A methionine on a loop of this Amycolatopsis anti-sigma factor is the most distinctive residue of the site, touched by both chains of the starting antibody Fv.

Target: MVRTLTHGVVSRAEFGLDAISDAKMAVDEACSQLVQPAALGAVLLCVFHEVPEGIAVSISTRTTTPFLPSETTFGWHVLTTLAGSVAARCEPIPGEMGGTTTIDLVLAPGTSDG

Starting Fv: VH: EVQLVESGGGLVQPGGSLRLSCATSGYTIDDYGIHWMRQAPGKGLEWVAGINPYRDETSHNQRFMDRFTISVDKSTSTAYMQMNSLRAEDTAVYYCARFDYDEDEKIVVGLGVWGQGTLVTVSS VL: DIQMTQSPSSLSASVGDRVTITCRASQDVNKFLNWYQQKPGKAPKLLIYYASNLQSGVPSRFSGSGSGTDYTLTISSLQPEDFATYYCQQYGSLPLTFGQGTKVEIK

This is the structural model for those sequences.
């Protein structure tokens, strides 16, 4: 479902075919990074919006303990390779041991024809 | 001034039960998690369990196999830890602590304010 | 479980010395690591949170650093009131785990 939504958003922003594929893989990987640390019953929230560089995506969930993806893993390298920029943040939730972890991506539309 | 005061420790026989209290003051108990740690004589610190008082959600160290449960009475601003099936190895000083965060830096702090501890001795 | 290993287990130092204590996590804890001081008969006291942030009221001679699996507590000029046992503790994964402690003794 997230892959289909990503496809629709970046297609409407007129991304090239390779850029659409890269965007779908980047969002999939970001979601995958958040599944294990997510608190029981937490949802993954994906927010897309237009920026001058392309499409910004924020993927977030509530976690059991404070969590940030390790920047030394293969999965993180996948994100940095496929997205124009990648960042992560963890924000506290009052009363909770964990917080909200957000992976912020900027997806570039790719090279234009000509 | 934020204060946590443990009570309810004492001498108990193996197989017995004991309930520890953590009385809190100087803040609203719903706003922060409460955690229990223990320290056997001459040994290091060990996390036992924690509770989110607002959601009434708990997390436990699996080492204790559900023998210890924690709860909060919001009306008296007091957290509790019920300890059952006690063993000699459970002899320790038990601490409660508040799980803090830094609002200005938006950082999860962890165990920021501790009580003084209460001694539990499990012996025949 | 993430195992936290401190080094050294104990040390003796003189007033004014620079003291360094290390903490190694068995997995990346992403700076979700605290340092505590504990004096005999007292509760632990938080010194450093999130690897390097100084808790309010803690003297500036204490500092923390590190990332990933390797973290360090430094006391730049040891004072008589600093002899205690020091613990690192990770809060990036359940269960929360502490190092075994480092006892600092004044010569």
């Amino acid at each position: 479902m997230v892959r289909t939504l990503t496809h629709g958003v970046v297609s409407r922003a007129e991304f090239g075919l390779d850029a659409i594929s890269d965007a779908k893989m980047a969002v999939d990987e970001a979601c995958s990074q958040l599944v294990q640390p997510a608190a029981l019953g937490a949802v993954l929230l994906c927010v897309f919006h237009e920026v001058p560089e392309g499409i910004a995506v924020s993927i977030s969930t509530r976690t059991t303990t404070p969590f940030l993806p390790s920047e030394t893993t293969f999965g993180w390298h996948v994100l940095t390779t496929l997205a124009g920029s990648v960042a992560a943040r963890c924000e506290p939730i009052p009363g909770e041991m964990g917080g909200t972890t957000t992976i912020d991506l900027v997806l570039a539309p790719g090279t234009s024809d000509g | 001034e934020v204060q946590l005061v443990e009570s309810g420790g004492g001498l108990v026989q193996p197989g017995g039960s004991l309930r520890l209290s953590c009385a809190t003051s100087g803040y609203t108990i719903d706003d922060y998690g409460i955690h229990w740690m223990r320290q056997a004589p001459g040994k290091g610190l060990e996390w036992v369990a924690g509770i989110n008082p607002y959601r009434d959600e708990t997390s436990h160290n699996q080492r204790f196999m559900d023998r210890f449960t924690i709860s909060v009475d919001k009306s008296t601003s007091t957290a509790y830890m019920q300890m059952n099936s006690l063993r000699a190895e459970d002899t320790a000083v038990y601490y409660c602590a508040r799980f803090d965060y830094d609002e200005d830096e938006k950082i999860v702090v962890g165990l920021g304010v501790w009580g003084q501890g209460t001694l539990v001795t499990v012996s025949s | 479980d993430i195992q936290m290993t401190q080094s050294p287990s104990s040390l003796s130092a003189s007033v004014g010395d620079r003291v360094t204590i290390t903490c190694r996590a068995s997995q990346d804890v992403n700076k979700f690591l605290n340092w505590y001081q504990q004096k005999p008969g007292k509760a632990p006291k938080l010194l450093i949170y999130y690897a390097s942030n100084l808790q309010s009221g803690v003297p500036s001679r204490f500092s923390g650093s590190g990332s990933g699996t390797d973290y360090t507590l430094t006391i730049s000029s040891l004072q008589p009131e600093d002899f205690a046992t020091y613990y690192c503790q990770q809060y990036g994964s359940l269960p929360l785990t502490f190092g075994q402690g480092t006892k600092v003794e004044i010569k």

Structures and outcomes are computed, not measured, with each change judged by how a prediction model scores the interface. HC and LC mark the binder's heavy and light chains, each numbered sequentially.

At the start, that methionine, target M97, lies against HC H35, HC F99, LC L94 and LC L96. The LC also covers the target loop from T65 to S70. Each variant is built on and compared with the incumbent, the best design so far.

## Variant 1

HC Y32W + LC L96A is predicted to bind far more weakly. HC Y32 only grazes target G95, whereas LC L96 rests on target M97, so alanine may remove useful hydrophobic support. The variant cannot be placed reliably, leaving the cause uncertain.

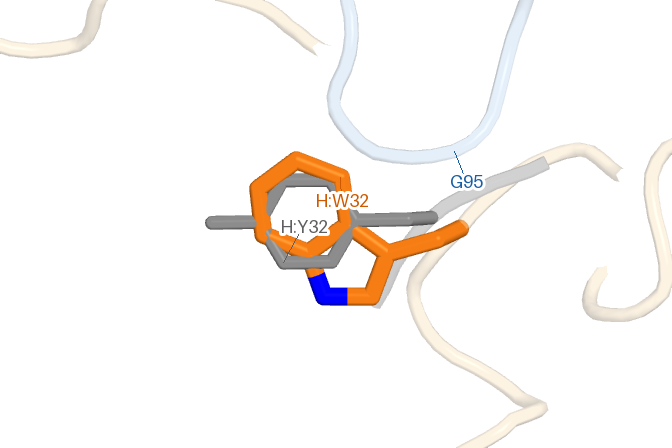
HC Y32W beside target G95, with the old side chain gray, the new one orange and the target blue. Dashes in these pictures mark polar contacts in a single prediction; the text goes by what most predictions agree on, which may be fewer bonds.

## Variant 2

With HC G33A + HC Y54K, computed binding goes up sharply, and this becomes the incumbent. HC 33 still just brushes target G95, and neither residue at HC 54 makes a lasting contact. Nearby, HC N52 gains a hydrogen bond to target E96. Alanine might stiffen CDR-H1, but the changed residues' own contacts do not explain the gain.

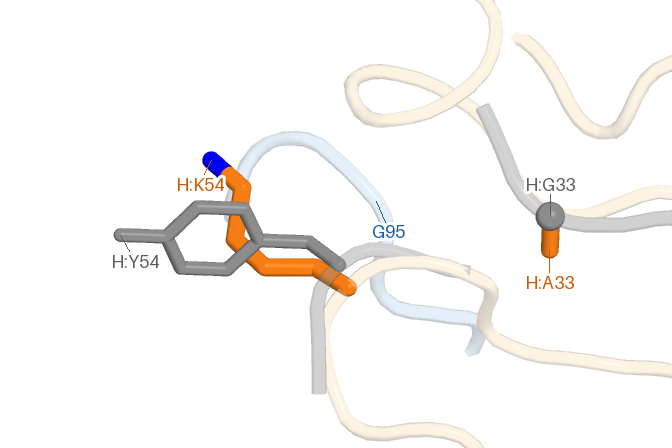
HC G33A + HC Y54K, with target G95.

## Variant 3

HC R55W + LC Y50H is expected to hurt badly. Tryptophan lies against target R62 and E96 and hydrogen-bonds to the latter, but gives up arginine's salt bridge to it. Histidine loses a faint touch on target L68, and packing on target P66 and F67 thins elsewhere. The damage cannot be assigned to either change alone.

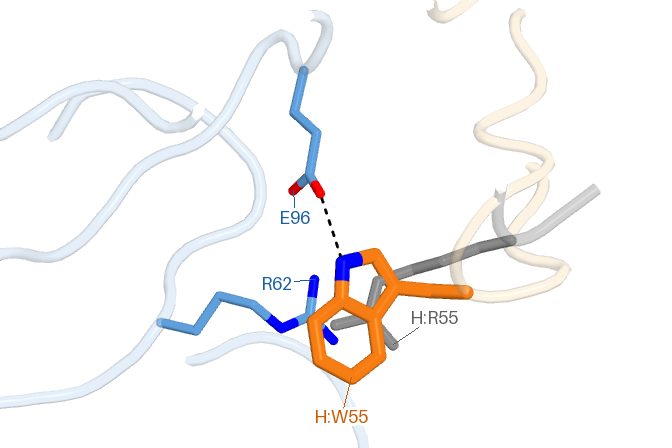
HC R55W with target R62 and E96.

## Variant 4

HC I107M + LC G92N is inferior by the score. LC 92 keeps its backbone hydrogen bond to target T65. In CDR-H3, methionine loses a marginal contact with target P92, and neighbouring HC V108 leaves target P66 and P92, which may be the real cost.

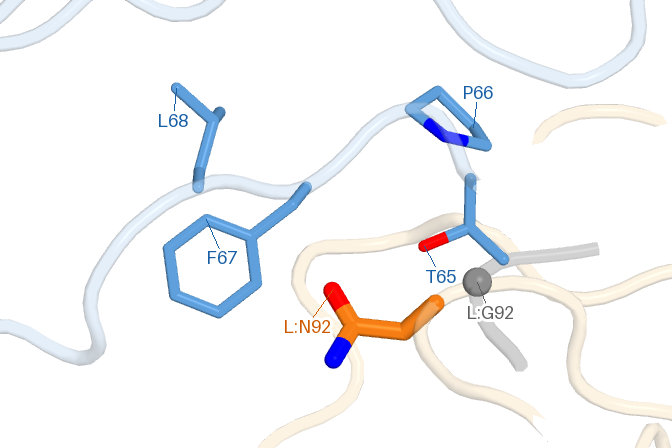
LC G92N beside target T65 to L68.

## Variant 5

HC R55S + LC D28I leaves computed binding about level, so the incumbent stays. Serine drops the salt bridge to target E96, and isoleucine the hydrogen bond to target S70. Removing a positive charge from beside target R62 may offset these losses.

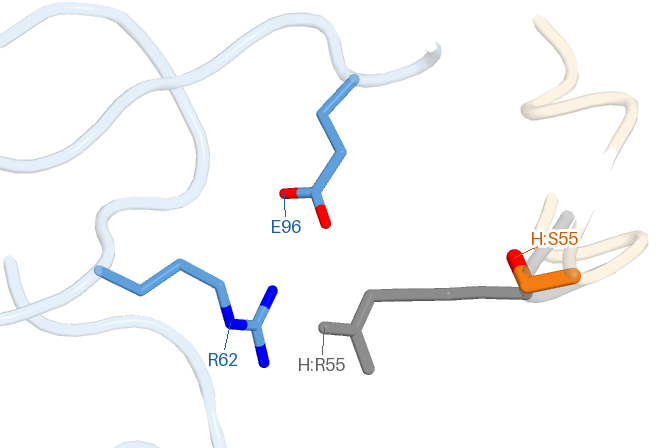
HC R55S with target R62 and E96.

## Variant 6

HC Y101M + LC F32Y is predicted to diminish binding greatly. Methionine still covers target P92 and P94. LC F32 touches target P66, F67, L68 and C90, but tyrosine retains only the proline, suggesting that its hydroxyl fits poorly in this nonpolar patch.

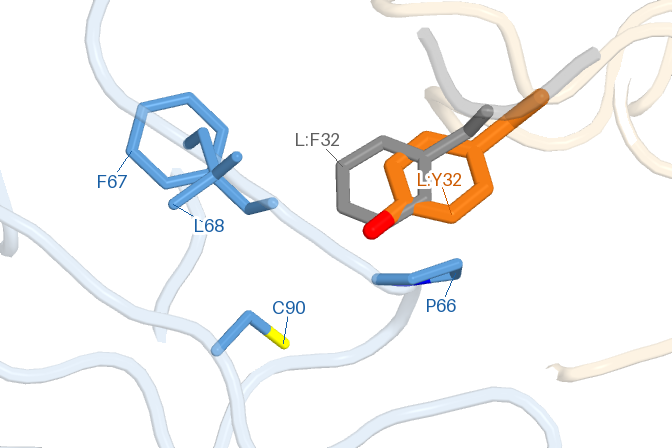
LC F32Y with target P66, F67, L68 and C90.

## Variant 7

Computed binding goes down with HC Y32R + LC Y50H. Arginine, like tyrosine, merely skims target G95, while histidine again loses touch with target L68. The backbone hydrogen bond to target G95 moves from HC D31 to HC A33. These small shifts offer no clear explanation.

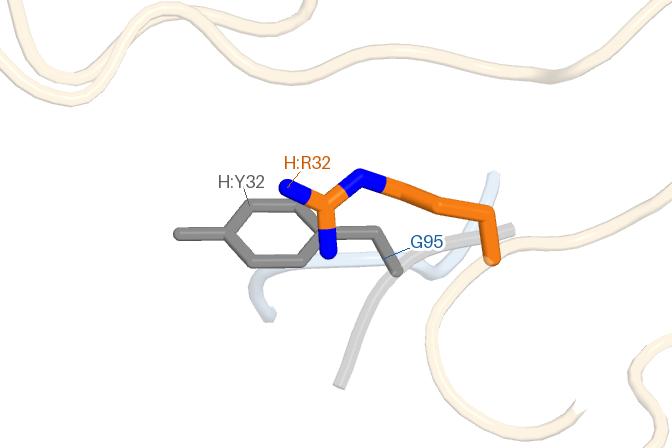
HC Y32R beside target G95.

## Variant 8

HC F99Q + HC D100I is predicted to bind more weakly. HC 99 trades packing against target M97 for a hydrogen bond to the backbone of target E96, while HC 100 has no stable contact either way. A polar amide is probably a poor substitute for a ring beside methionine.

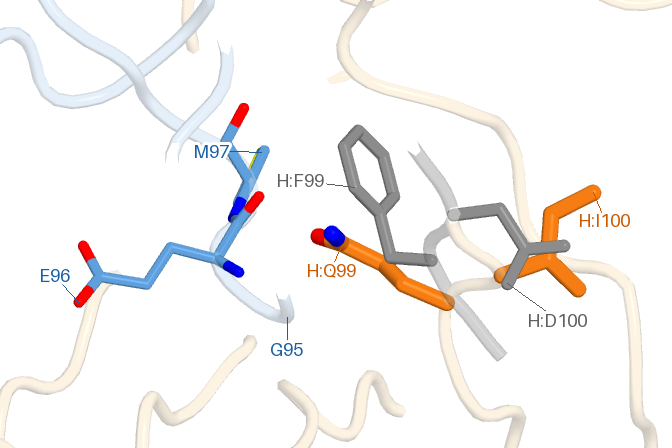
HC F99Q + HC D100I with target G95, E96 and M97.

## Variant 9

HC A33Y + HC F99V is expected to hurt. Tyrosine adds packing on target E96 and a backbone hydrogen bond to target G95, and valine still reaches target M97. However, HC V108 shifts from target P66 and P92 to M97, so the new contacts may come at the expense of covering the prolines.

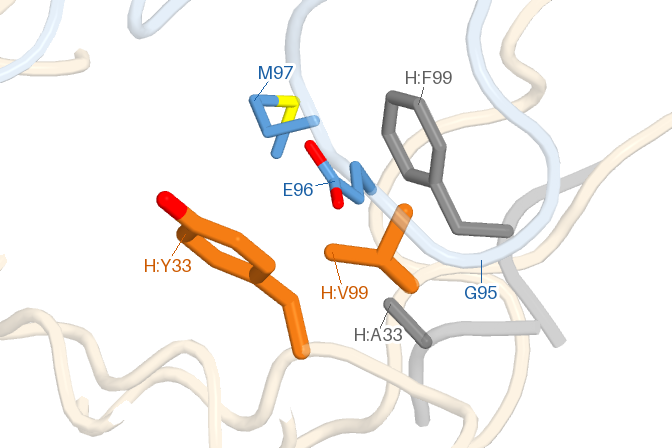
HC A33Y + HC F99V with target G95, E96 and M97.

## Variant 10

By the score, HC H35Y + HC Y101P is inferior. HC 35 stays against target M97, although LC L94 loses its hold there. Proline gives up the contacts of HC Y101 with target P92 and P94, plausibly because it lacks the reach and constrains the loop.

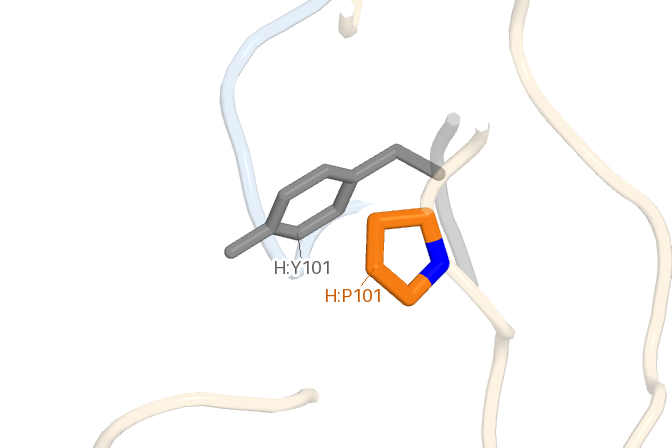
HC Y101P, with the old binder laid onto the new pose.

## Variant 11

LC S93H + LC L94Y is predicted to boost binding and becomes the incumbent. LC 93 still only grazes target T65, while LC 94 keeps target T65 but releases M97. Elsewhere, HC S59 now meets target M97, HC F99 reaches target P66, and LC D28 settles against target S70. The benefit may come from this broader adjustment of the fit.

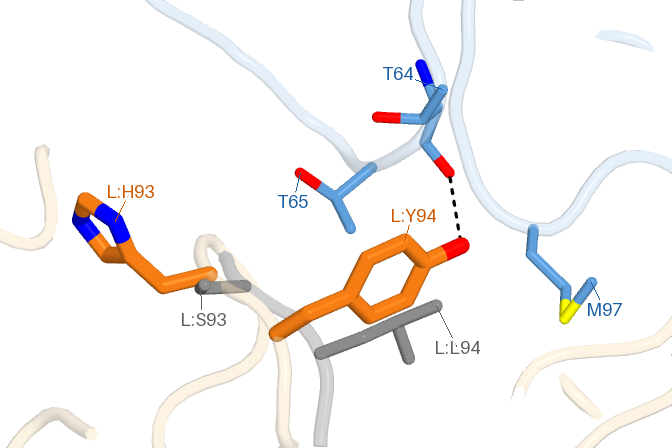
LC S93H + LC L94Y with target T64, T65 and M97.

## Variant 12

Computed binding goes down steeply with HC N52R + LC G92N. In the incumbent, HC N52 hydrogen-bonds to target E96, and the LC G92 backbone to target T65. The variant has no trustworthy arrangement. Arginine may crowd the target loop, though LC G92N has now appeared in two losing variants.

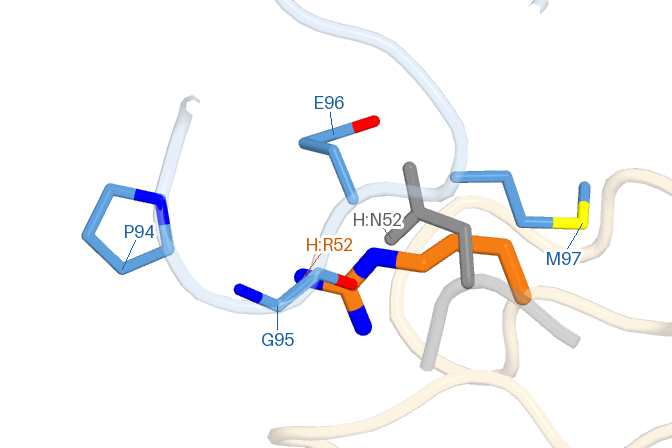
HC N52R beside target P94 to M97.

## Variant 13

HC N52A + LC G92M is predicted to bind more tightly and takes over as incumbent. Alanine exchanges the hydrogen bond to target E96 for contact with target M97. LC M92 preserves the backbone bond to target T65 and adds packing on target F67. HC A33 also reaches target M97, HC E57 forms a salt bridge with target R62, and LC N30 hydrogen-bonds to the backbone of target P69. Better nonpolar cover of both loops is a plausible reason, though neither change is isolated.

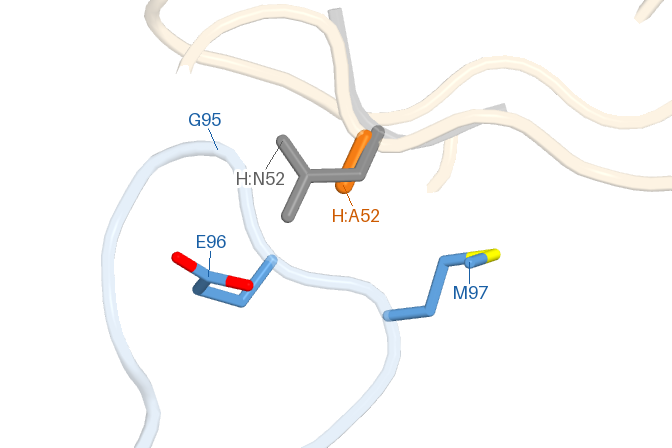
HC N52A with target G95, E96 and M97.

## Variant 14

HC V108E + LC Y94Q makes little predicted difference and is not kept. Glutamate still lies on target P66 and P92, presumably through its methylene groups. Glutamine keeps target T65 but loses T64, and HC A52 and HC F99 leave target M97. The contacts do not explain why these losses are tolerated.

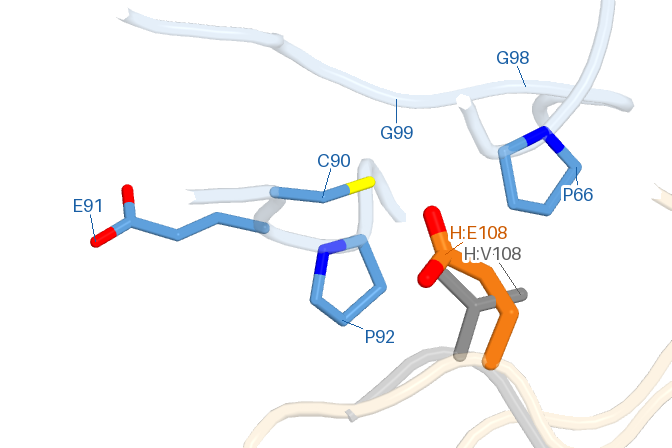
HC V108E with target residues including P66 and P92.

## Variant 15

Computed binding holds roughly steady with HC I107L + LC M92T, and the incumbent remains. Leucine, like isoleucine, hardly reaches target P92. Threonine keeps the backbone bond to target T65 and replaces packing on target F67 with a hydrogen bond to the backbone of target P66, perhaps an even trade.

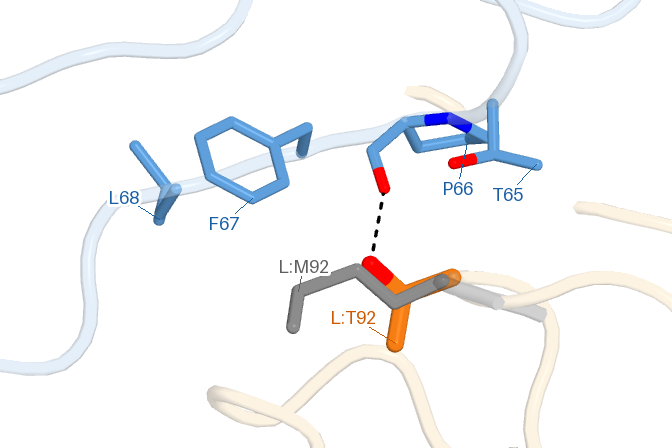
LC M92T beside target T65 to L68.

## Variant 16

LC F32Y + LC Y91W is far inferior by the score. Both original rings rest on target P66, and LC F32 also contacts target F67, L68 and C90. Enlarging both may overfill the space, but there is no dependable structure to confirm this.

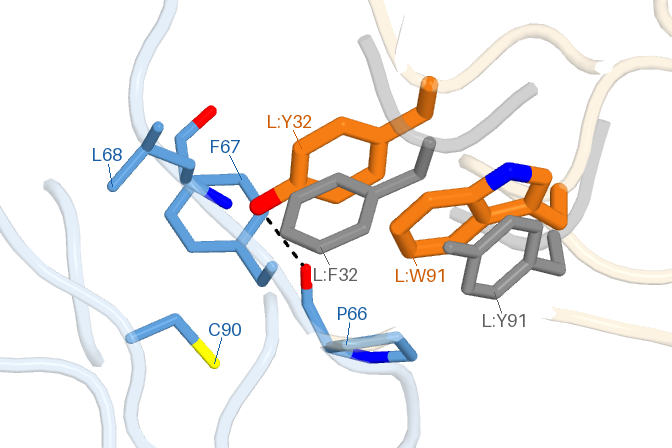
LC F32Y + LC Y91W with target P66, F67, L68 and C90.

## Variant 17

HC Y32I + LC F32Y is expected to hurt severely. HC Y32 has only a glancing contact with target G95, whereas LC F32 covers the patch around target F67. The variant cannot be positioned with confidence. Suspicion falls on LC F32Y, shared by three large losses, although it is never tested alone.

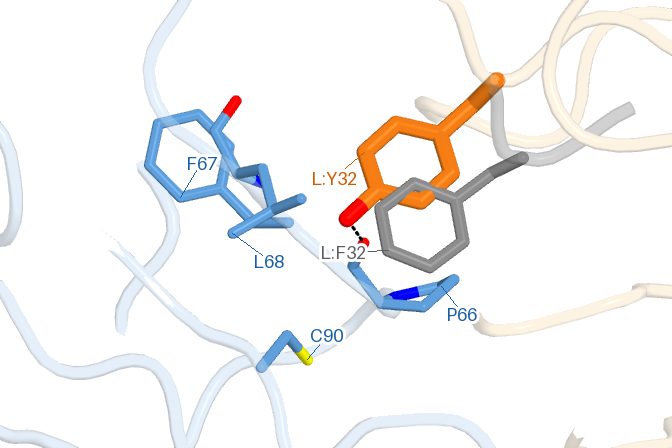
LC F32Y with target P66, F67, L68 and C90.

## The best design

Variant 13 is the best overall, with a confidently modelled interface and far tighter predicted binding than the start. It carries HC G33A + N52A + Y54K and LC G92M + S93H + L94Y.

Final Fv: VH: EVQLVESGGGLVQPGGSLRLSCATSGYTIDDYAIHWMRQAPGKGLEWVAGIAPKRDETSHNQRFMDRFTISVDKSTSTAYMQMNSLRAEDTAVYYCARFDYDEDEKIVVGLGVWGQGTLVTVSS VL: DIQMTQSPSSLSASVGDRVTITCRASQDVNKFLNWYQQKPGKAPKLLIYYASNLQSGVPSRFSGSGSGTDYTLTISSLQPEDFATYYCQQYMHYPLTFGQGTKVEIK

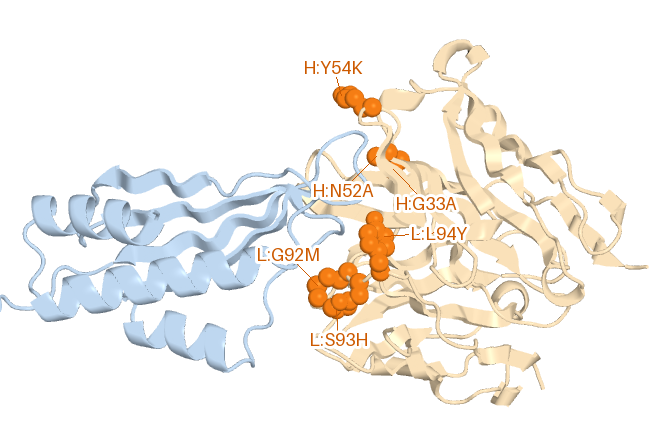
The final complex, with the target pale blue, the binder pale orange and side chains that differ from the start as orange spheres.

## What this target wants

The predictions favor close, largely nonpolar cover of two target loops. Around target M97, they favor small alanines at HC 33 and 52 alongside the rings of HC H35 and HC F99. Target P92 and P94 appear to suit a side chain with reach at HC 101, such as tyrosine. On the other loop, phenylalanine at LC 32 looks most important, supported by LC Y91 on target P66.

LC 92 binds target T65 through its backbone and accepts methionine or threonine. Changes at HC 108, LC 28 and LC 94 can be tolerated, and the salt bridge from HC R55 appears dispensable.

Because changes always come in pairs, these assignments are inferences. The predictions argue most against tyrosine at LC 32, and also against bulky residues at HC 33 or 52, tryptophan at HC 55, asparagine at LC 92, histidine at LC 50, and shrinking HC F99, HC Y101 or LC L96.